Target, translation initiation factor SUI1 from Pseudanabaena: MTKNRVVYREFGTPEEDDADNNVVDLPPQQQNIRIQATRRGRGGKTVTEVTGFQTTPENLNKLTKQLKNQCGAGGTAKDQAIEIQGDCAQKILQILLSLGYKAKVSGGK

Starting binder, a 114-residue nanobody (VHH): DVQLQESGGGLVQAGGSLRLSCAASGSILSLLIVGWWRQAPGKEREFVARIFDNTDTLLADSVKGRFTISIDSAENTLALQMNRLKPEDTAVYYCFAFRGGRYWGQGTQVTVSS

Backbone model:
Amino acid sequence: MTKNRVVYREFGTPEEDDADNNVVDLPPQQQNIRIQATRRGRGGKTVTEVTGFQTTPENLNKLTKQLKNQCGAGGTAKDQAIEIQGDCAQKILQILLSLGYKAKVSGGK
Amino acid sequence: DVQLQESGGGLVQAGGSLRLSCAASGSILSLLIVGWWRQAPGKEREFVARIFDNTDTLLADSVKGRFTISIDSAENTLALQMNRLKPEDTAVYYCFAFRGGRYWGQGTQVTVSS
């Protein structure tokens, strides 16, 4: 019968590729992620900031797409951080923990 | 919601192998994240392995090269192949899924004797 759909994929290694060097791409377990919902912007709208990534832009963009989808909200990635519109901190926490990140919600009173 | 049931646990000598399986109540391919966590006595539950969006696999550093995670879509099961087992792998192993929330199986005991 259909055998294992073995899906064994490694994260990218965090060192020399072709072009060399200094591509930052740590395993999720070695990244300490902070998640913080804050009120800002126009009308005091809430945004959820996710910081502390040490990964490639490609990984960050892929993760951003999924977080936007799961939160039903807009968002963007920049400079090892992701910003999602609205207060989505707890859902983002659960997703990141489920993906293997060390993540914590911080901030707010 | 999602119901998960593990099987395949047991007692094994160090260096040995075990294969865990997890049956899901719905299509396993419909789950955004599926994986395995474990909890040793007196410790918090810790990440072991997961598959994200059916294709993106990650294993914890402590099990890389020894464990393999896979989906058998025909059997609708998630598997964890555990090779070269060590006493520190002794734990209750939980099947895990995320779809809008986190879902856990009841756990299966794996005991690795020295």
């Amino acid at each position: 019968m259909t055998k294992n759909r073995v899906v064994y994929r490694e994260f990218g290694t965090p060192e020399e590729d072709d072009a060399d060097n200094n591509v930052v791409d740590l395993p999720p377990q070695q990244q300490n992620i902070r998640i913080q919902a804050t009120r800002r912007g126009r009308g005091g709208k809430t945004v959820t900031e996710v910081t502390g990534f040490q990964t490639t832009p490609e990984n960050l963009n892929k993760l951003t797409k999924q977080l936007k989808n799961q939160c039903g909200a807009g968002g963007t990635a920049k400079d090892q951080a992701i910003e999602i519109q609205g207060d989505c901190a707890q859902k983002i926490l659960q997703i990141l923990l489920s993906l293997g990140y060390k993540a914590k919600v911080s901030g707010g009173k | 919601d999602v119901q998960l049931q593990e099987s395949g646990g047991g007692l094994v000598q160090a260096g040995g192998s075990l294969r865990l399986s997890c049956a899901a109540s719905g299509s396993i391919l419909s789950l955004l994240i599926v994986g395995w966590w474990r909890q040793a006595p007196g410790k918090e539950r810790e990440f072991v392995a997961r598959i994200f969006d059916n294709t993106d696999t990650l294993l914890a550093d402590s099990v890389k090269g020894r464990f393999t995670i896979s989906i058998d879509s025909a059997e609708n099961t998630l598997a964890l192949q555990m090779n070269r087992l060590k006493p520190e792998d002794t734990a209750v192993y939980y099947c895990f899924a995320f779809r809008g929330g986190r879902y856990w199986g009841q756990g299966t005991q794996v005991t690795v004797s020295s």

The site comprised two helical stretches of the target, one bearing Lys62, Gln66 and Gln70 and the other Lys91, Gln94, Ile95, Ser98 and Leu99, together with loop residues Pro28 to Gln30 and Gly100. The nanobody covered it with mostly hydrophobic side chains from all three CDRs, while its framework contributed Phe47, against target Gln29 and Gly100, and Asp61, hydrogen-bonded to target Gln30. Numbering is sequential along each chain and follows no antibody scheme. All structures and effects on binding were computed rather than measured, reflecting a structure prediction model's assessment of the interface.

Candidate 1 changed Leu32 to Gly in CDR1 and Asp56 to Glu in CDR2, and was predicted to bind far worse than its parent, the starting design. Leu32 had rested against target Gln70, and Asp56 had formed a salt bridge with target Lys62. The mutant could not be placed reliably. Glycine removes the packing side chain, and glutamate keeps the charge but extends its reach, so either could have been responsible.

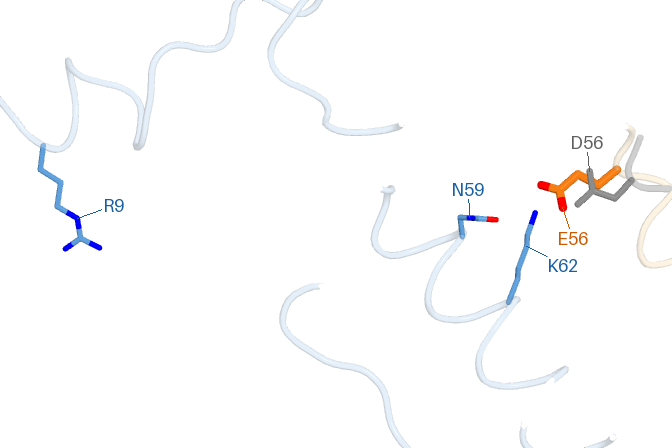
Asp56 to Glu near target Arg9, Asn59 and Lys62, with the old side chain gray, the new one orange and target residues blue. The close-ups each come from a single predicted structure, whose polar contacts are dashed; the discussion ignores those that don't recur across predictions.

Candidate 2, Ile33 to Val in CDR1 with Phe52 to Leu in CDR2, greatly underperformed in silico. Both original residues had touched target Leu99, with Ile33 also meeting target Ser98 and Phe52 target Gln66. No dependable binding mode emerged, possibly because two smaller side chains covered that leucine poorly.

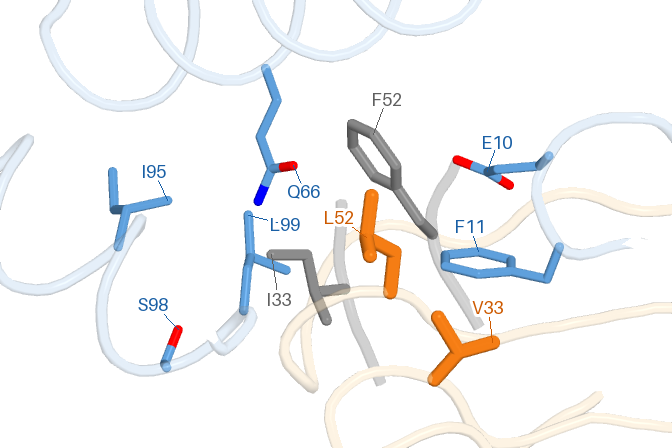
Phe52 to Leu and Ile33 to Val, with target Gln66, Ile95, Ser98 and Leu99.

In candidate 3, Phe98 to Lys in CDR3 was predicted to diminish binding sharply. The ring had lain against target Gln94 and Ile95, and without it the binder's position became uncertain. This single mutation suggested that a flexible, charged chain was a poor substitute for a broad nonpolar face on that helix.

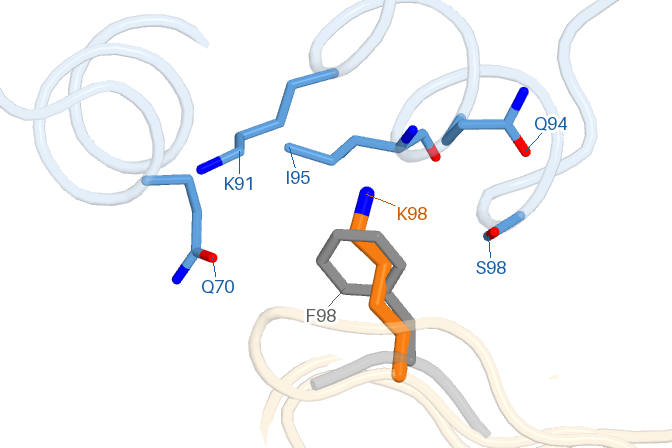
Phe98 to Lys, overlaid on the parent pose, with target Lys91, Gln94 and Ile95.

Candidate 4 combined Thr55 to Ile and Leu58 to Asn in CDR2 and was predicted to bind much worse. Thr55 had made no persistent contact, whereas Leu58 had leaned on target Pro28. Putting a polar amide beside the proline ring was the more obvious liability, but the model gave no reliable complex and the mutations were not separated.

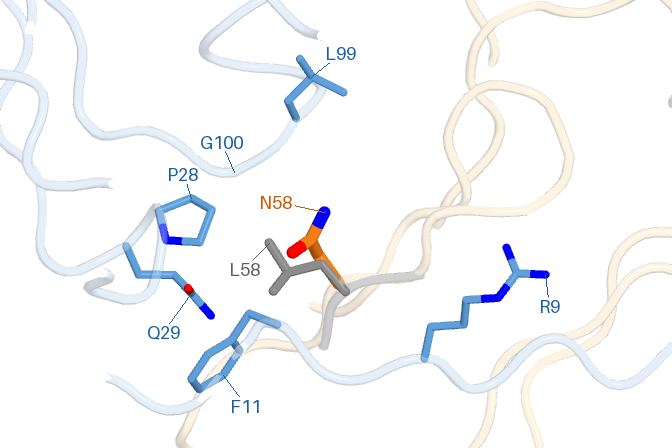
Leu58 to Asn, overlaid on the parent pose, with target Pro28 and Gln29.

Ile33 to Leu and Leu58 to Arg, in candidate 5, underperformed by a wide margin in silico. The parent's contacts with target Ser98, Leu99 and Pro28 gave way to an ill-defined arrangement. Altered branching at binder position 33 or a new charge at 58 may have spoiled the fit.

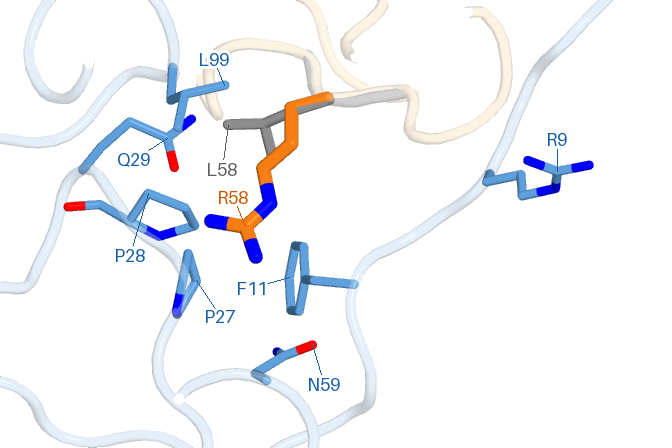
Leu58 to Arg, overlaid on the parent pose, with target Pro27, Pro28 and Gln29.

Candidate 6, Arg102 to His in CDR3, was predicted to bind worse. Histidine kept the contact with target Gln94 and added a hydrogen bond to target Ser98. The binder also moved, bringing its Asp53, Leu58 and Phe98 against target Lys62, Gln29 and Gln70, respectively. These gains did not explain the decline, and showed that added contacts need not improve a prediction.

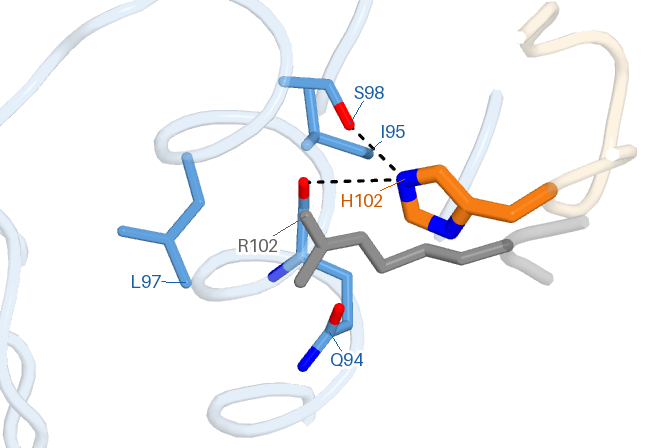
Arg102 to His, with target Gln94, Ile95, Leu97 and Ser98.

Candidate 7, Arg99 to Lys in CDR3, outperformed the parent in silico and replaced it. Neither side chain engaged the target consistently, and the positive charge was conserved. The binder settled differently on the site, so an indirect effect through the loop was plausible, although no contact at this position accounted for the gain.

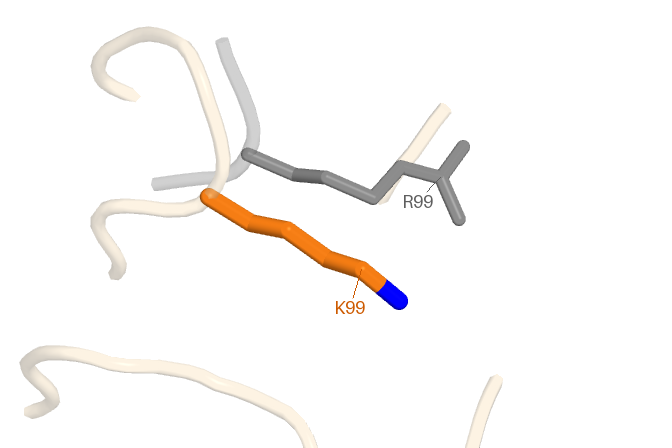
Arg99 to Lys, with no target residue near enough to be drawn.

In candidate 8, Phe96 to Leu and Gly100 to Asn in CDR3 were together predicted to boost binding, and both were carried forward. Leu96 met target Ser98 as the phenylalanine had. Binder Gly100 had grazed target Gln70 and Lys91, and asparagine grazed only the latter. The contacts offered little explanation, though replacing glycine may have restrained the loop.

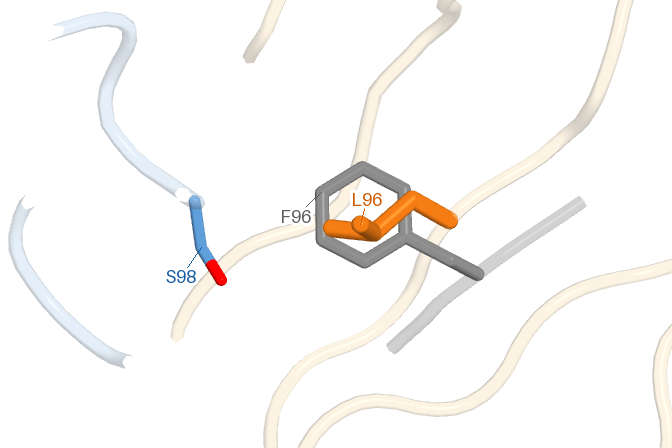
Phe96 to Leu, with target Ser98.

Candidate 9 carried Leu32 to Ile, Ile33 to Ser, Asp53 to Trp and Arg102 to Ser, and was predicted to bind far worse than the new parent. There, Leu32 had contacted target Gln66 and Gln70, and Ile33 target Ile95, Ser98 and Leu99. Asp53 had brushed target Gln66, while Arg102 lay on target Leu97. The mutant found no convincing placement. A small polar serine seemed ill suited to the hydrophobic patch, but any of the mutations could have contributed.

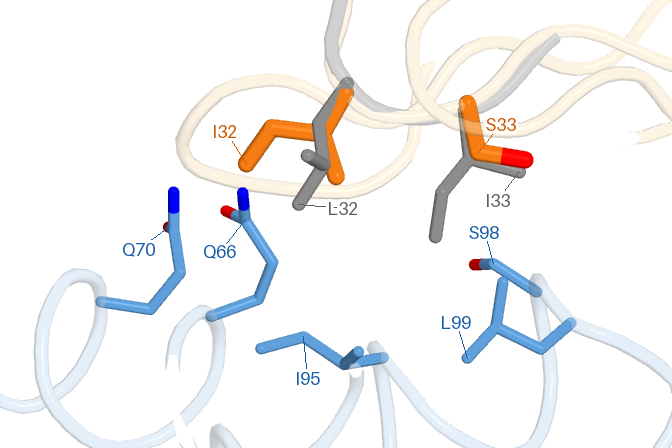
Ile33 to Ser and Leu32 to Ile, overlaid on the parent pose, with target Gln66, Gln70, Ile95 and Leu99.

Candidate 10, with Ile33 to Val, Arg50 to Lys, Leu58 to Ile and Gly101 to Asn, underperformed severely in silico. Arg50 in CDR2 had both packed against target Leu99 and hydrogen-bonded to its backbone, a dual role that the shorter lysine might not fill. The mutations at 33 and 58 reshaped side chains facing the target helix and Pro28, while Gly101 had only skimmed target Gln94. The resulting complex was too uncertain to distinguish these effects.

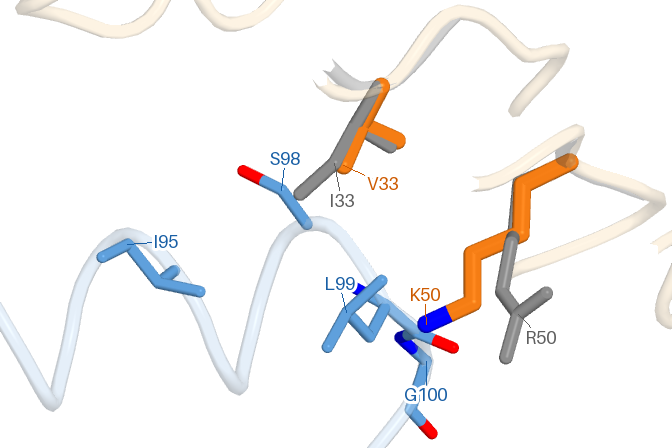
Arg50 to Lys and Ile33 to Val, overlaid on the parent pose, with target Ile95, Ser98, Leu99 and Gly100.

Leu58 to Val and Phe98 to His, in candidate 11, were predicted to diminish binding greatly. No trustworthy pose remained. Valine has less reach toward target Pro28, and histidine offers target Gln94 and Ile95 a smaller, more polar ring, so packing may have suffered in both places.

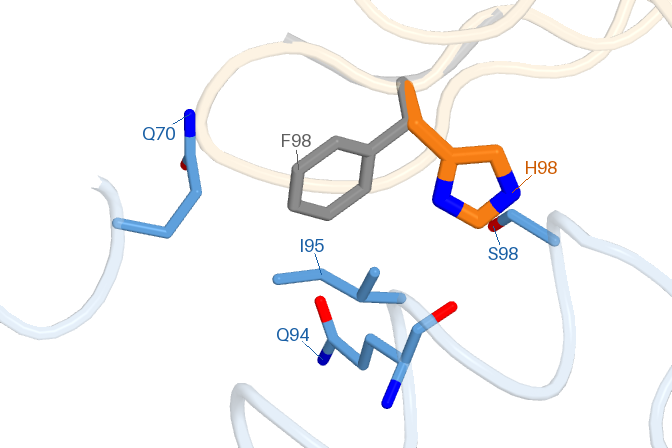
Phe98 to His, overlaid on the parent pose, with target Gln70, Gln94 and Ile95.

Candidate 12 introduced Leu32 to Ile, Ile33 to Val, Thr55 to Val and Phe98 to Asn, and was predicted to bind much worse. All but Thr55 had contacted the target helices, and the mutant's orientation was unresolved. Loss of the ring over target Ile95 fitted the result of candidate 3, although the CDR1 changes could also have mattered.

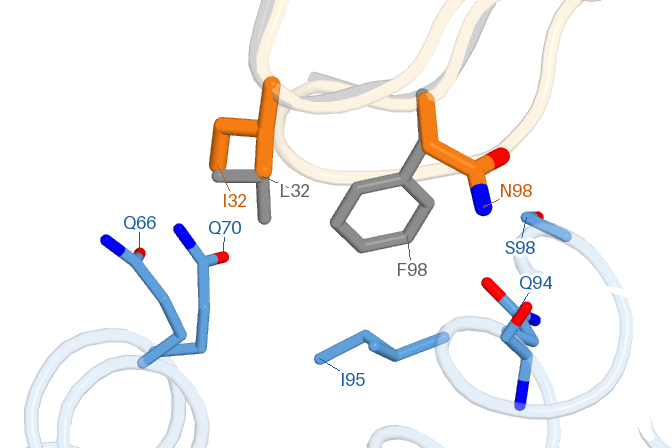
Phe98 to Asn and Leu32 to Ile, overlaid on the parent pose, with target Gln66, Gln70, Gln94 and Ile95.

Candidate 13, Phe52 to Tyr, performed about the same as the parent in silico and was not retained. Both rings contacted target Lys62, Gln66 and Leu99. The aromatic packing was apparently preserved, and the hydroxyl was accommodated without gaining a hydrogen bond to the target.

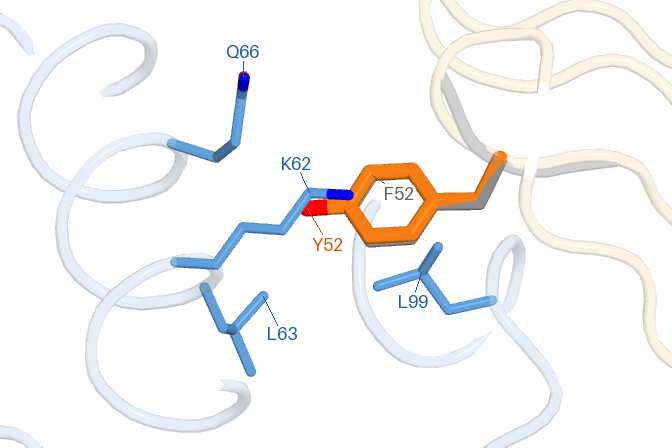
Phe52 to Tyr, with the parent overlaid on the new pose, beside target Lys62, Leu63, Gln66 and Leu99.

With Ile33 to Arg and Phe52 to Leu, candidate 14 was predicted to bind far worse. It lacked a well-defined pose. A long, charged side chain probably suited the surface around target Ile95 and Leu99 poorly, and the ring spanning target Lys62, Gln66 and Leu99 was removed at the same time.

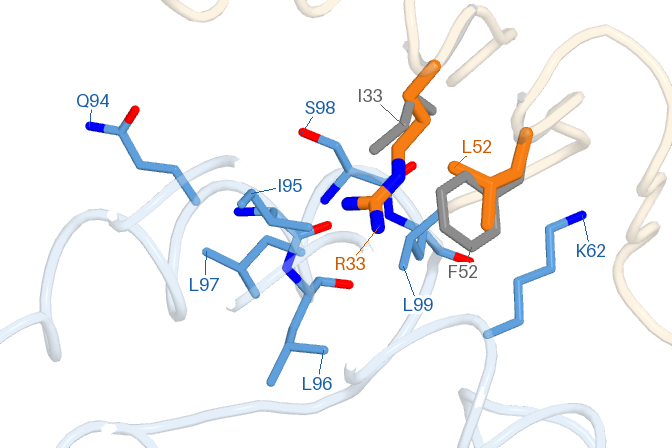
Ile33 to Arg and Phe52 to Leu, overlaid on the parent pose, with target Lys62, Ile95, Ser98 and Leu99.

Candidate 15, Asp56 to Pro with Leu96 to Thr, heavily underperformed in silico. The binder could not be positioned with confidence. Proline cannot form the salt bridge to target Lys62 and may have distorted CDR2, while threonine offers less nonpolar surface to target Ser98.

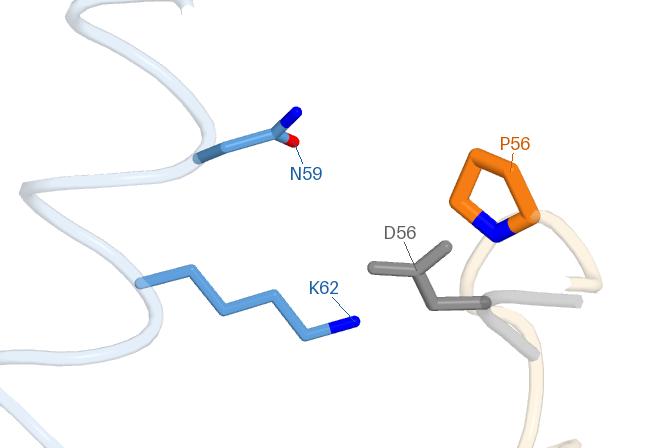
Asp56 to Pro, overlaid on the parent pose, with target Asn59 and Lys62.

Candidate 16 combined Leu58 to Tyr, Leu96 to Phe, Gly101 to Ser and Arg102 to Ala, and was predicted to bind better, becoming the parent. Whereas Leu58 had reached only target Pro28, tyrosine lay along target Pro27, Pro28 and Gln29 and hydrogen-bonded to both the backbone and side chain of that glutamine. The restored Phe96 still met target Ser98, and Ser101, like glycine, only skimmed target Gln94. Ala102 gave up the packing on target Leu97 for a marginal contact with target Gln94. Because aromatic rings stack well on proline and a hydroxyl can pair with amides, Tyr58 was the likeliest source of the gain, though it was not tested alone.

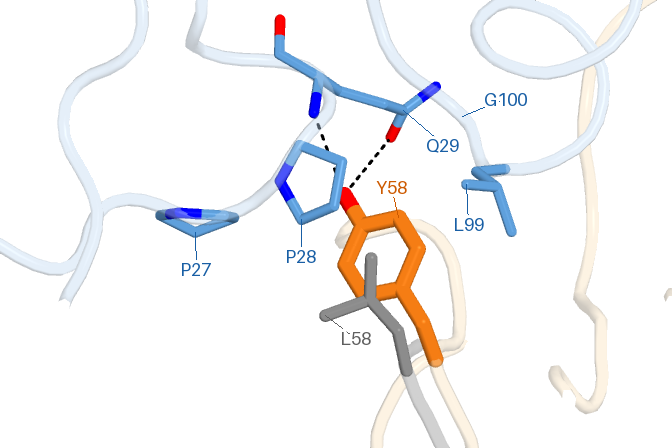
Leu58 to Tyr, with target Pro27, Pro28 and Gln29.

In candidate 17, Phe98 to Arg was predicted to diminish binding drastically. The ring had contacted target Gln70, Gln94 and Ile95, and the mutant had no credible placement. As with lysine, a cation appeared unable to replace the hydrophobic packing, perhaps also being disfavored by nearby target Lys91.

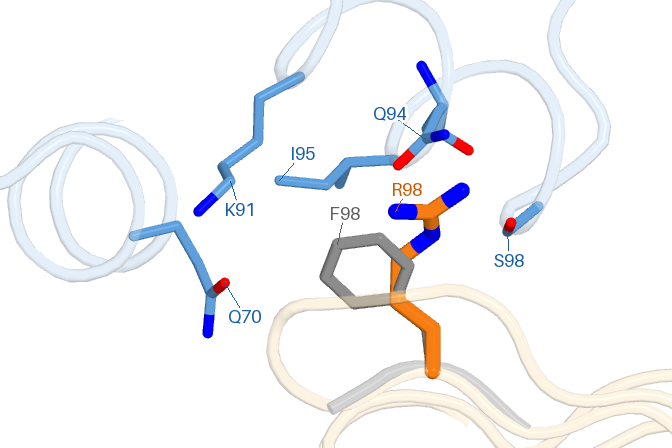
Phe98 to Arg, overlaid on the parent pose, with target Gln70, Lys91, Gln94 and Ile95.

Candidate 18 paired Ile33 to Leu with Asp56 to Gln and greatly underperformed in silico. Its binding mode was indeterminate. Glutamine removed the charge that had complemented target Lys62, and leucine changed the shape presented to target Ser98 and Leu99; either might have explained the loss.

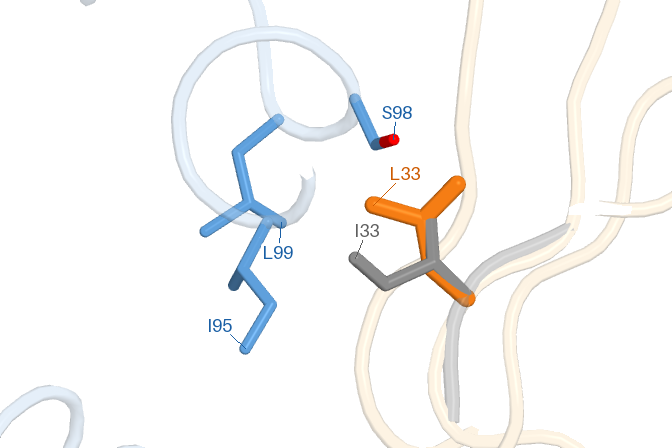
Ile33 to Leu, overlaid on the parent pose, with target Ile95, Ser98 and Leu99.

Candidate 19 returned Asn100 to Gly and was predicted to bind far worse. Asparagine had only grazed target Gln70 and Lys91. With glycine the binder shifted, this position brushed target Asn22, and binder Leu32 lost its contact with target Gln66. Asn100 therefore mattered in this background, presumably through the conformation of CDR3, and may also have underlain the gain in candidate 8.

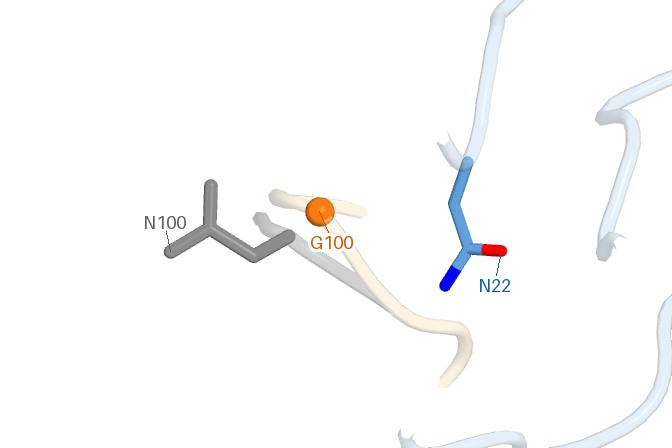
Asn100 to Gly, with the parent overlaid on the new pose, beside target Asn22.

The best design overall was candidate 16, which had a confidently modelled interface and was predicted to bind far better than the starting nanobody. Its net mutations were Leu58 to Tyr, Arg99 to Lys, Gly100 to Asn, Gly101 to Ser and Arg102 to Ala.

Final binder: DVQLQESGGGLVQAGGSLRLSCAASGSILSLLIVGWWRQAPGKEREFVARIFDNTDTYLADSVKGRFTISIDSAENTLALQMNRLKPEDTAVYYCFAFKNSAYWGQGTQVTVSS

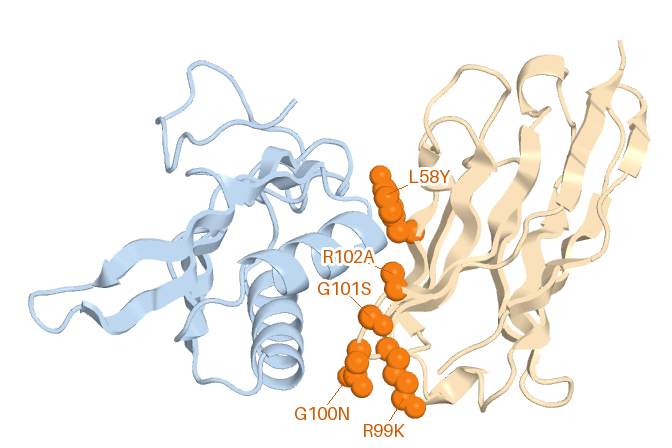
The final complex, with the target pale blue, the binder pale orange and side chains that differ from the start as orange spheres.

Taken together, the predictions favored a closely fitted hydrophobic surface over the target helices: binder Leu32 against target Gln66 and Gln70, Ile33 against target Ser98 and Leu99, Phe or Tyr at 52 against target Gln66 and Leu99, Phe or Leu at 96 against target Ser98, and Phe98 against target Gln70, Gln94 and Ile95. Around it, they favored binder Arg50 at the backbone of target Leu99, Asp56 opposite target Lys62, and Tyr58 along the target's Pro27 to Gln29 loop. Binder Lys99 and Asn100 were preferred despite little direct contact.

The clearest changes to avoid in the binder, each tested alone, were a positive charge at 98, glycine at 100 and, less severely, histidine at 102. Every candidate that replaced Leu32, Ile33, Arg50 or Asp56, or removed the ring at 52, was also predicted to bind far worse, although each carried other mutations. The predictions thus favored keeping the central side chains' shape and charge, while extending aromatic and hydrogen-bonding contact onto the target's proline-containing loop.